# Mutational analysis of a nanobody designed against Cas2

The target is the CRISPR-associated endoribonuclease Cas2 from Alphaproteobacteria, or possibly one domain of it. The site spans two helices, a strand and adjoining loops, and mixes hydrophobic with charged side chains. The binder is a 118-residue nanobody.

Target sequence: MAYFVVSYDLQDEKDYPELWEEMDRLKAVKCLLSMYLVELNSTAKDVREHLSSYIDQDDRLMVIEFSKKPSYQKALAGTNNWVNPRFN

Starting nanobody sequence: QVQLQESGGGLVQAGGSLRLSCAASGTTSSIIAMGWYRQAPGKEREFVATIGISGFTYYADSVKGRFTISRDNAKNTVYLQMNSLKPEDTAVYYCAVLIKRDRIRRYWGQGTQVTVSS

This is the structural model for those sequences.
Amino acid sequence: MAYFVVSYDLQDEKDYPELWEEMDRLKAVKCLLSMYLVELNSTAKDVREHLSSYIDQDDRLMVIEFSKKPSYQKALAGTNNWVNPRFN
Amino acid sequence: QVQLQESGGGLVQAGGSLRLSCAASGTTSSIIAMGWYRQAPGKEREFVATIGISGFTYYADSVKGRFTISRDNAKNTVYLQMNSLKPEDTAVYYCAVLIKRDRIRRYWGQGTQVTVSS
């Protein structure tokens, strides 16, 4: 299992309901307005390729694998519940 | 019109194996993901496994290590190899495909019954 940061720039006037449903199904947590954390048995390349199907070709997407506890302040609700069990 | 043909369900004893198949036809050039859901009597339909066009796979916790999803892109067919079956796996299994054109839409098969006897 590995941890990933997913960060994106999406078009403000478009809807992405299938992307949000997919992030929920993967049990990802939205930690900032354009950032999710997720635990998957995968690679950053495969995660990016998978998620790229859920956005348009002019949207921006970055996926970063990480292994150390993230440091954050005032992250969105649910972030502590995702981070604490994985890094205590 | 997308058409989904499921097969491979049946009755099996606990500890046994089954392989489900679902072939997609019609307008299939825009498939971005294929997968399996299941519904036991009196329960809501639940996610089982998915596979994306890039080969990305994801499994429900209840089936990890026992089920393997795969696809044959040339045939637009998804498979679910189900090993170490338990009575709790008894359900109607539904094939699902996601198709992206201007928007993403999900299409469902009619379902195939899997019954695992104790």

Binding has not been measured; all structures and outcomes here are computed predictions. Residues are numbered sequentially along each chain, not by an antibody scheme. Each design is built from and compared with the current lead, initially the starting nanobody.

(1) The mutation p.Ala33Val enlarges a CDR1 residue that only grazes target Tyr54. The nanobody is now predicted to bind far less readily, and no reliable binding arrangement emerges. There may be too little room here for a branched side chain.

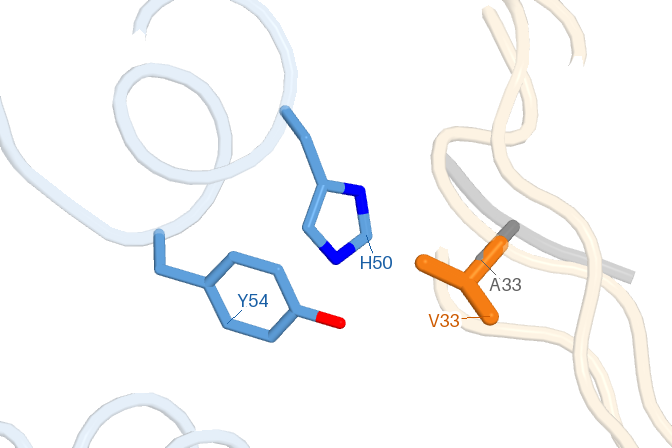
Binder p.Ala33Val near target His50 and Tyr54, with the old side chain gray, the new one orange and target residues blue. The close-ups each come from a single predicted structure, whose polar contacts are dashed; the description keeps to bonds found in a majority of the models.

(2) In CDR1, p.Ile32Pro replaces a residue that rests against target Ser53 and Tyr54. Following this mutation, predicted binding is greatly reduced and the nanobody's placement becomes uncertain. Proline probably sacrifices hydrophobic contact and may also distort the loop.

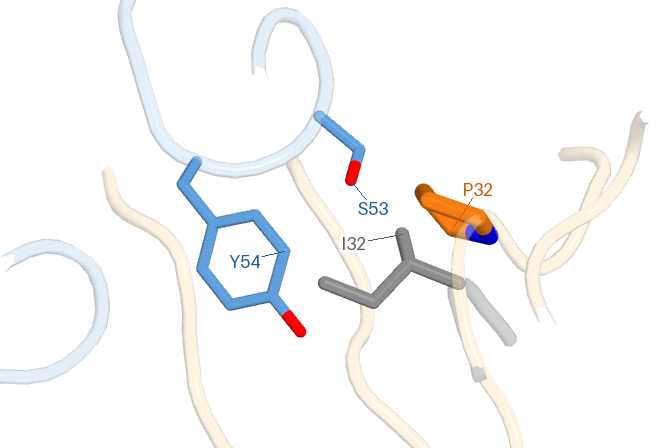
Binder p.Ile32Pro with target Ser53 and Tyr54.

(3) This design combines p.Phe56Tyr and p.Tyr58Val in CDR2. Both original rings contact target Leu26 and Leu40, with binder Phe56 also reaching target His50 and binder Tyr58 reaching target Arg25. In silico, affinity declines sharply relative to the current lead. No dependable complex is obtained, and the cause could be the added hydroxyl, the lost ring or both.

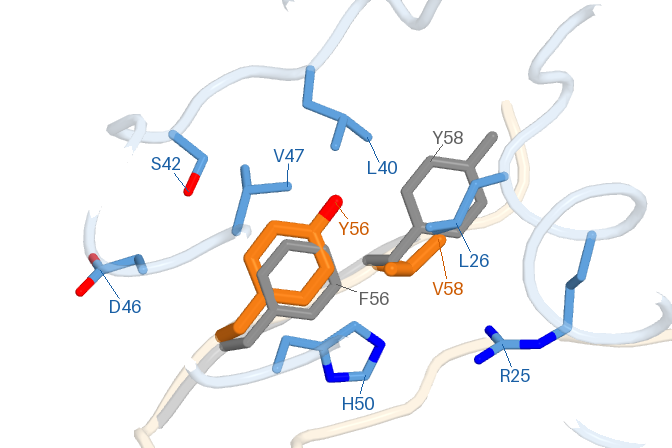
Binder p.Phe56Tyr and p.Tyr58Val, overlaid on the earlier pose, with target Arg25, Leu26, Leu40 and His50.

(4) In CDR3, p.Lys100Leu replaces a lysine that hydrogen-bonds to the backbone of target Ser53 and Ile55. The predicted verdict is a large loss, with the interface left undefined. The leucine side chain cannot donate hydrogen bonds, which likely costs the loop an anchor.

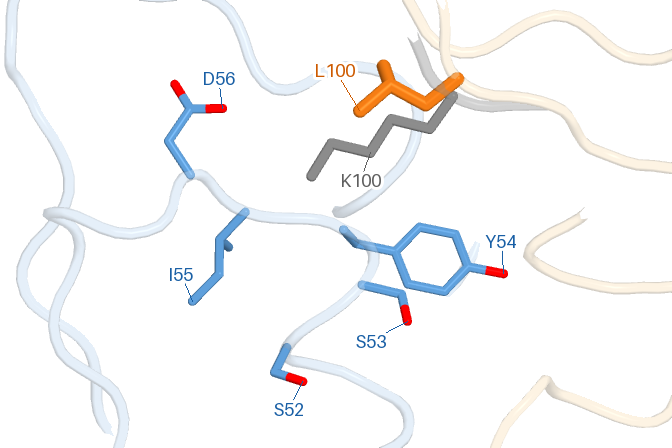
Binder p.Lys100Leu, overlaid on the earlier pose, with target Ser53, Ile55 and Asp56.

(5) Here p.Ser54Lys accompanies p.Lys100His. Binder Ser54, in CDR2, lightly brushes target Asp46, Glu49 and His50, while binder Lys100 bonds to the target backbone. The modelled nanobody binds much less readily and cannot be placed with confidence. Histidine may lack lysine's reach, but the two effects are not separable.

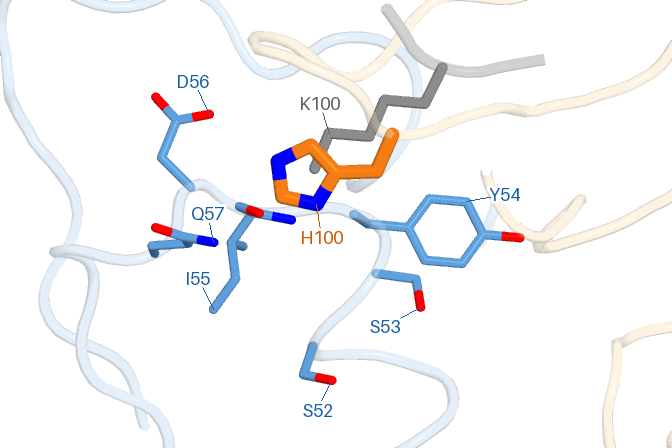
Binder p.Lys100His with target Ser53, Ile55 and Asp56.

(6) The mutation p.Phe56Thr exchanges the CDR2 ring lying against target Leu26, Leu40 and His50 for a small polar group. After this change, computed binding is strongly reduced, and the new contacts are unresolved. Threonine is probably too small to cover this largely hydrophobic patch.

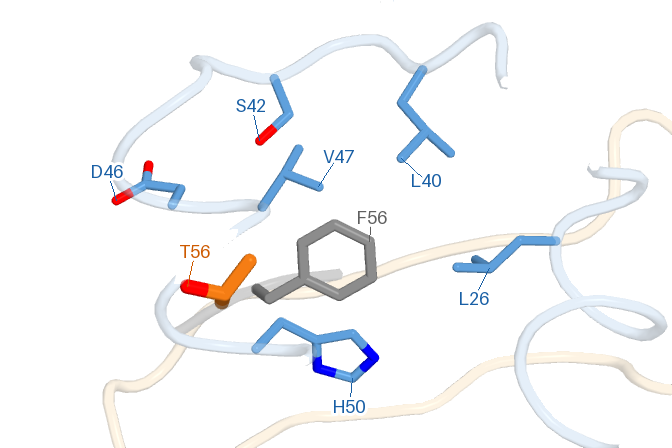
Binder p.Phe56Thr with target Leu26, Leu40 and His50.

(7) This design pairs p.Tyr58Phe with p.Arg106Tyr. The original tyrosine touches target Arg25, Leu26 and Leu40, and the CDR3 arginine forms a salt bridge with target Glu21. Computed affinity falls far below that of the current lead, with no trustworthy geometry. A hydroxyl and a positive charge disappear together, and either could matter.

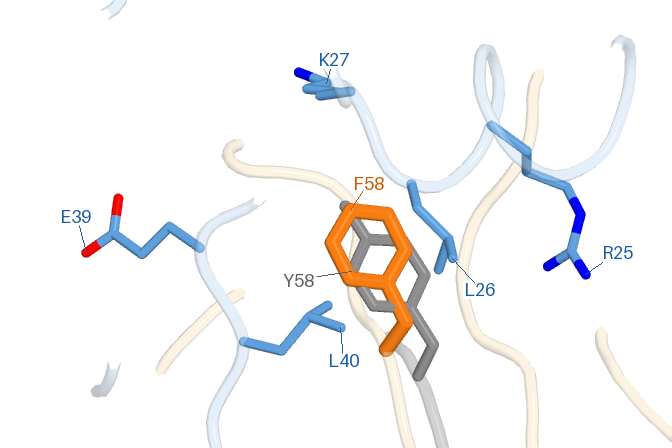
Binder p.Tyr58Phe with target Arg25, Leu26 and Leu40.

(8) The mutation p.Arg103Asn alters a CDR3 residue with no persistent target contact. The prediction is a large loss, and the binding mode becomes unclear. The contacts do not explain this result.

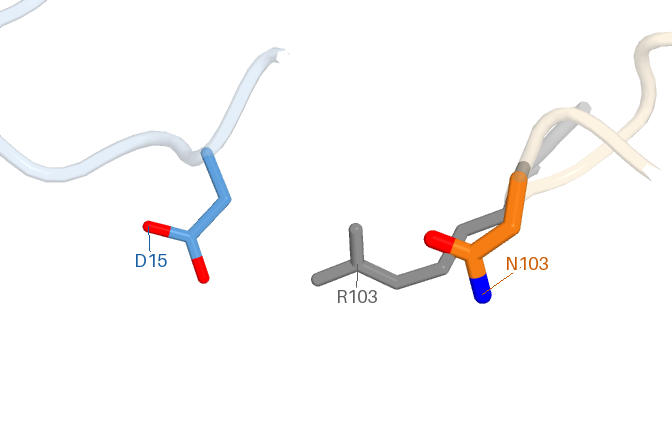
Binder p.Arg103Asn, overlaid on the earlier pose, with target Asp15.

(9) With p.Ser54Glu, an acid replaces the serine that skims target Asp46, Glu49 and His50. The nanobody is now expected to bind far less readily, and its position is poorly determined. Repulsion from the two target carboxylates is a plausible cause.

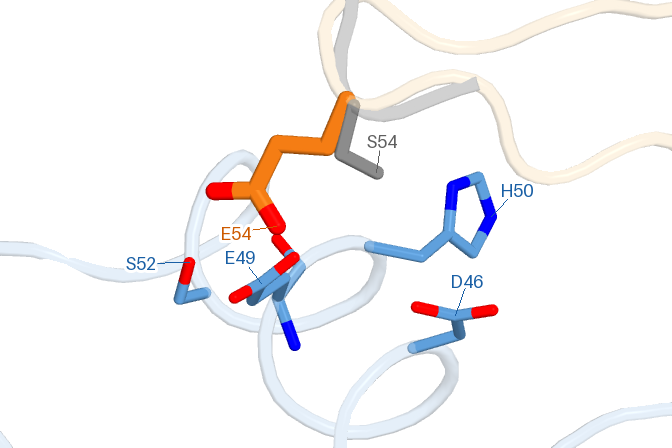
Binder p.Ser54Glu, overlaid on the earlier pose, with target Asp46, Glu49 and His50.

(10) In CDR2, p.Ile53Pro is combined with p.Tyr58Leu. The isoleucine makes marginal contact with target Ser53, whereas the tyrosine lies across target Arg25, Leu26 and Leu40. Following these mutations, predicted binding is reduced, and no convincing complex forms. Altered loop shape or loss of the flat ring may be responsible.

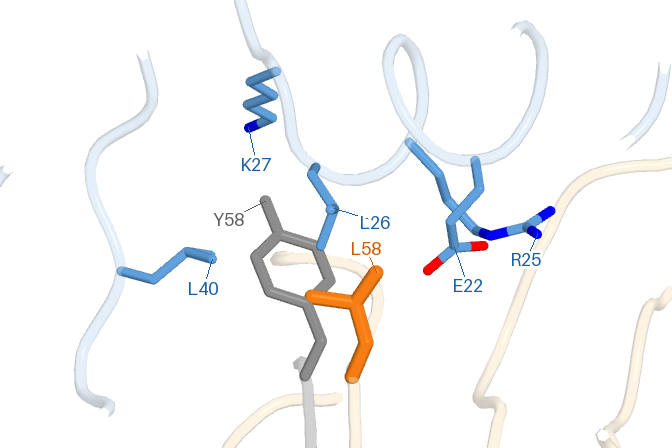
Binder p.Tyr58Leu with target Arg25, Leu26 and Leu40.

(11) The mutations p.Gly52Ala and p.Thr57Ile change two CDR2 residues that do not consistently touch the target. In silico, affinity drops steeply against the current lead, leaving the docking uncertain. Direct contacts offer no explanation, although either mutation might shift the nearby binder rings at positions 56 and 58.

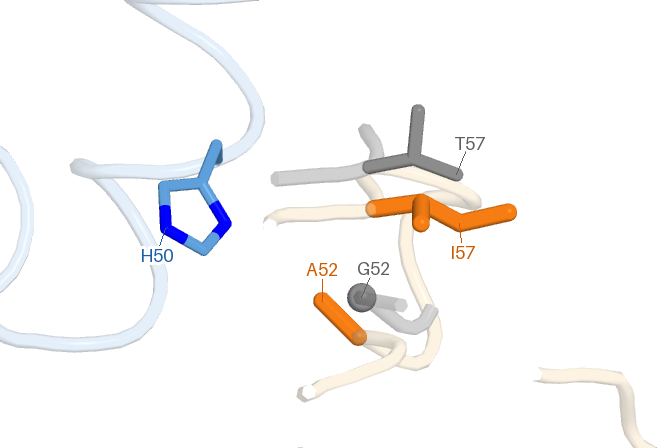
Binder p.Gly52Ala and p.Thr57Ile with target His50.

(12) In CDR3, p.Leu98Ile and p.Ile104Arg replace two residues that sit against target Tyr54, the second also meeting target Glu18. The computed verdict is a large loss, without a well-defined interface. Changed branching or the new charge may disturb packing around the target ring.

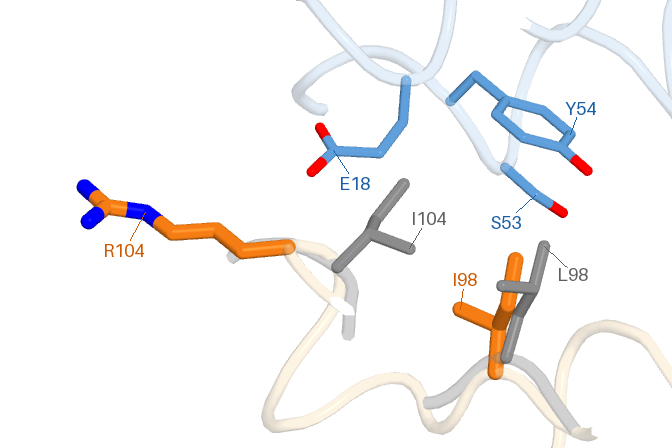
Binder p.Leu98Ile and p.Ile104Arg, overlaid on the earlier pose, with target Glu18, Ser53 and Tyr54.

(13) This design carries p.Tyr58His and p.Ile104Val. The tyrosine contacts target Arg25, Leu26 and Leu40, and the isoleucine contacts target Glu18 and Tyr54. The nanobody is predicted to bind much less readily and has no settled orientation. Both replacements are smaller, so either could leave a packing gap.

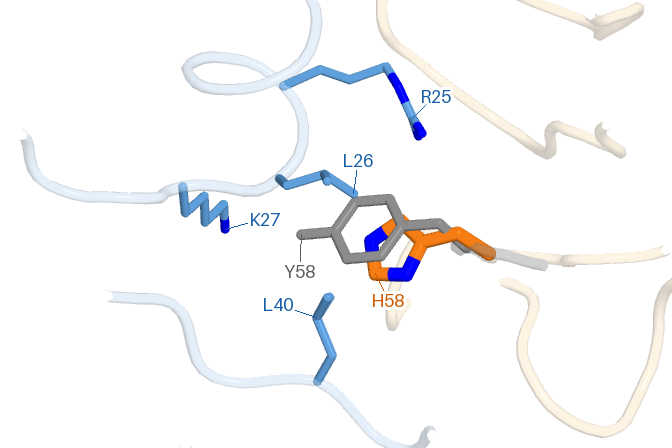
Binder p.Tyr58His with target Arg25, Leu26 and Leu40.

(14) Here p.Tyr58Phe is paired with p.Lys100Arg, changing the ring on target Arg25, Leu26 and Leu40 and the donor to the backbone of target Ser53 and Ile55. With both in place, modelled binding is greatly reduced, and contacts cannot be assigned. Design 7 shares p.Tyr58Phe, suggesting that the hydroxyl matters, although neither design isolates it.

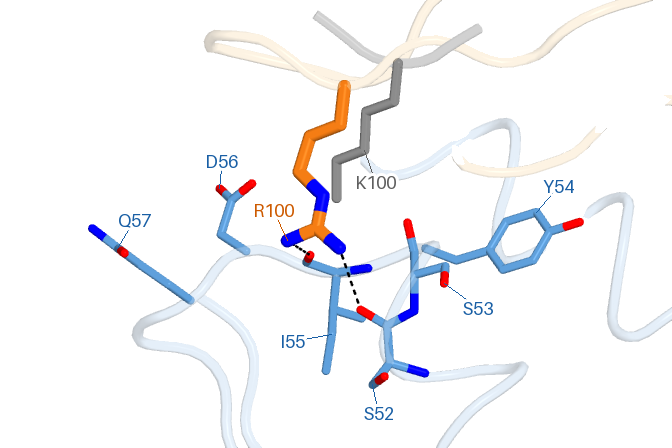
Binder p.Lys100Arg with target Ser53, Tyr54, Ile55 and Asp56.

(15) The mutation p.Ser54Thr adds a methyl group to the CDR2 residue at the fringe of target Asp46, Glu49 and His50. In silico, affinity improves greatly over the current lead, until now the starting nanobody. Binder Thr54 nestles against target Glu49, probably adding contact without the repulsion inferred for glutamate. This design becomes the current lead.

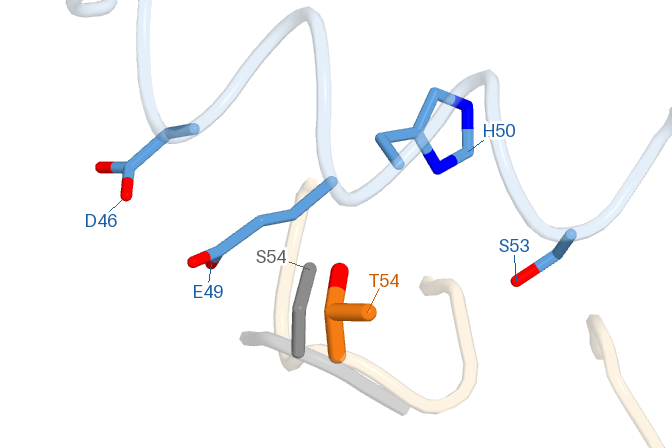
Binder p.Ser54Thr with target Asp46, Glu49 and His50.

(16) This design adds p.Thr50Glu in CDR2 and p.Ile104Asn in CDR3. The threonine touches target Arg25, and the isoleucine touches target Glu18 and Tyr54. The predicted verdict is a large loss. Binder Glu50 keeps the packing and forms a salt bridge with target Arg25 but lies close to target Glu22, while binder Asn104 makes no lasting contact. Binder Arg105 gains a salt bridge with target Glu21. Repulsion, lost hydrophobic packing or both apparently outweigh the new ion pairs, and neither mutation is kept.

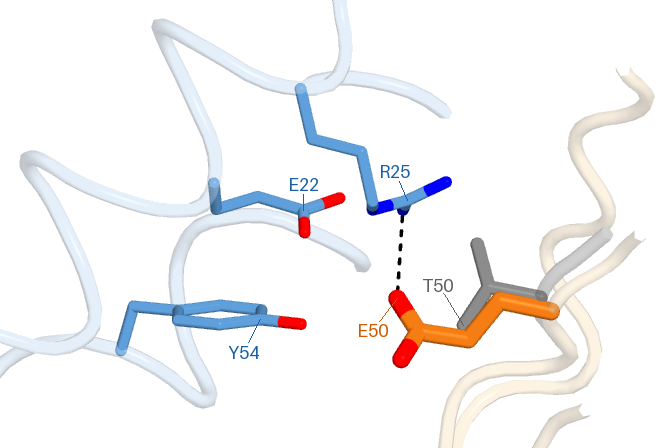
Binder p.Thr50Glu with target Glu22, Arg25 and Tyr54.

(17) In CDR3, p.Lys100Arg is combined with p.Arg106Gly. In the current lead, binder Lys100 bonds to the backbone of target Ser53 and Ile55, while binder Arg106 pairs with target Glu18 but sits near the like-charged target Arg25. The nanobody is now predicted to bind more readily. Binder Arg100 lies against target Glu18, Tyr54 and Ile55, hydrogen-bonds to the backbone of the latter two, and forms a salt bridge with target Asp56. Binder Gly106 has no stable contact, binder Arg105 pairs with target Glu21, and binder Leu98 loses its packing on target Tyr54. The gain may reflect arginine's broader contacts, relief of repulsion or both; given design 14, p.Lys100Arg cannot be credited alone. Both mutations join the current lead.

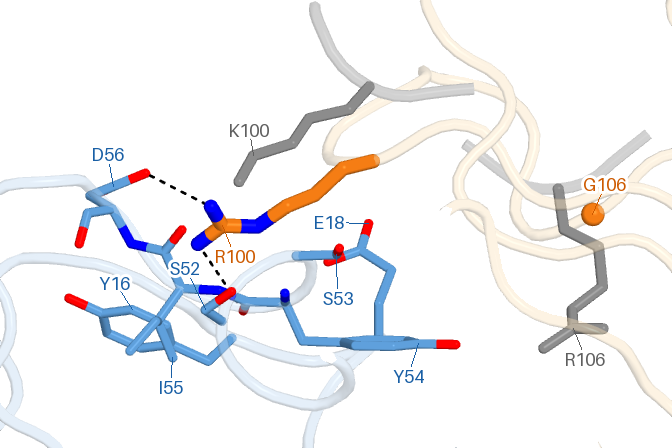
Binder p.Lys100Arg and p.Arg106Gly with target Glu18, Tyr54, Ile55 and Asp56.

(18) The mutation p.Arg100Phe substitutes an aromatic ring for the arginine that engages target Glu18, Tyr54, Ile55 and Asp56. Following this change, predicted binding is greatly reduced, with no credible placement, and the mutation is dropped. Like leucine, phenylalanine lacks both charge and a side-chain donor, suggesting that bulk alone is insufficient here.

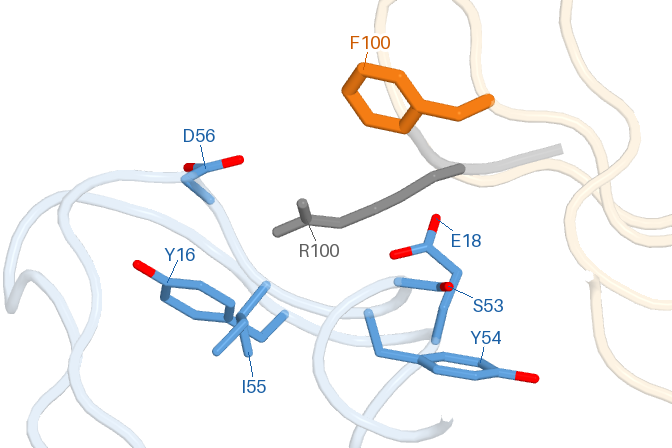
Binder p.Arg100Phe, overlaid on the earlier pose, with target Glu18, Tyr54, Ile55 and Asp56.

The best design overall is design 17, carrying p.Ser54Thr, p.Lys100Arg and p.Arg106Gly. It is predicted to bind far better than the starting nanobody, and its interface is modelled with confidence.

Final nanobody sequence: QVQLQESGGGLVQAGGSLRLSCAASGTTSSIIAMGWYRQAPGKEREFVATIGITGFTYYADSVKGRFTISRDNAKNTVYLQMNSLKPEDTAVYYCAVLIRRDRIRGYWGQGTQVTVSS

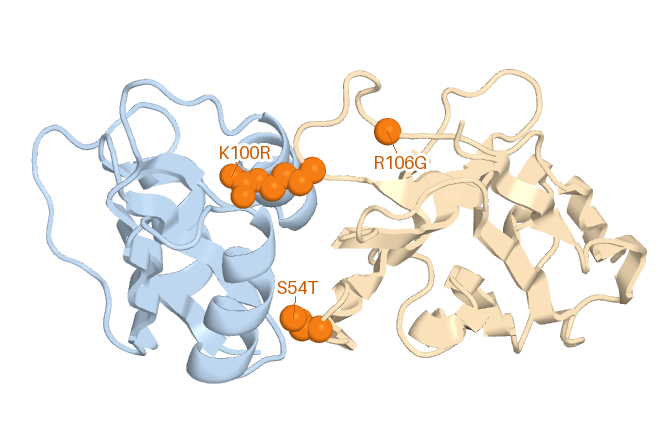
The final complex, with the target pale blue, the binder pale orange and side chains that differ from the start as orange spheres.

Against this target, the predictions favor hydrophobic packing bordered by well-placed polar groups. Binder Phe56 and Tyr58 supply aromatic cover for target Leu26 and Leu40, while binder Phe47, Thr50 and Tyr58 rest on target Arg25. Binder Ile32 provides an aliphatic contact with target Ser53 and Tyr54, and binder Leu98 with target Glu18. Beside target Glu49, binder position 54 does best with small, neutral threonine.

The predictions also favor a long, positively charged donor at binder position 100, able to reach the target backbone around Ile55. Binder Arg100 and Arg101 both pair with target Asp56, and the latter also hydrogen-bonds to target Asp15 and Glu18 despite lying near target Lys14. Further salt bridges link binder Arg105 to target Glu21 and binder Asp61 to target Lys27, whereas arginine at binder position 106 is dispensable in the final context.

On the evidence of single mutations, the binder should avoid proline at 32, valine at 33, an acid at 54, a small polar residue at 56, nonpolar residues at 100 and, for unclear reasons, asparagine at 103. Every design replacing binder Tyr58 or Ile104 is also predicted to bind worse, although these positions change only in paired mutations, so their individual importance is less certain.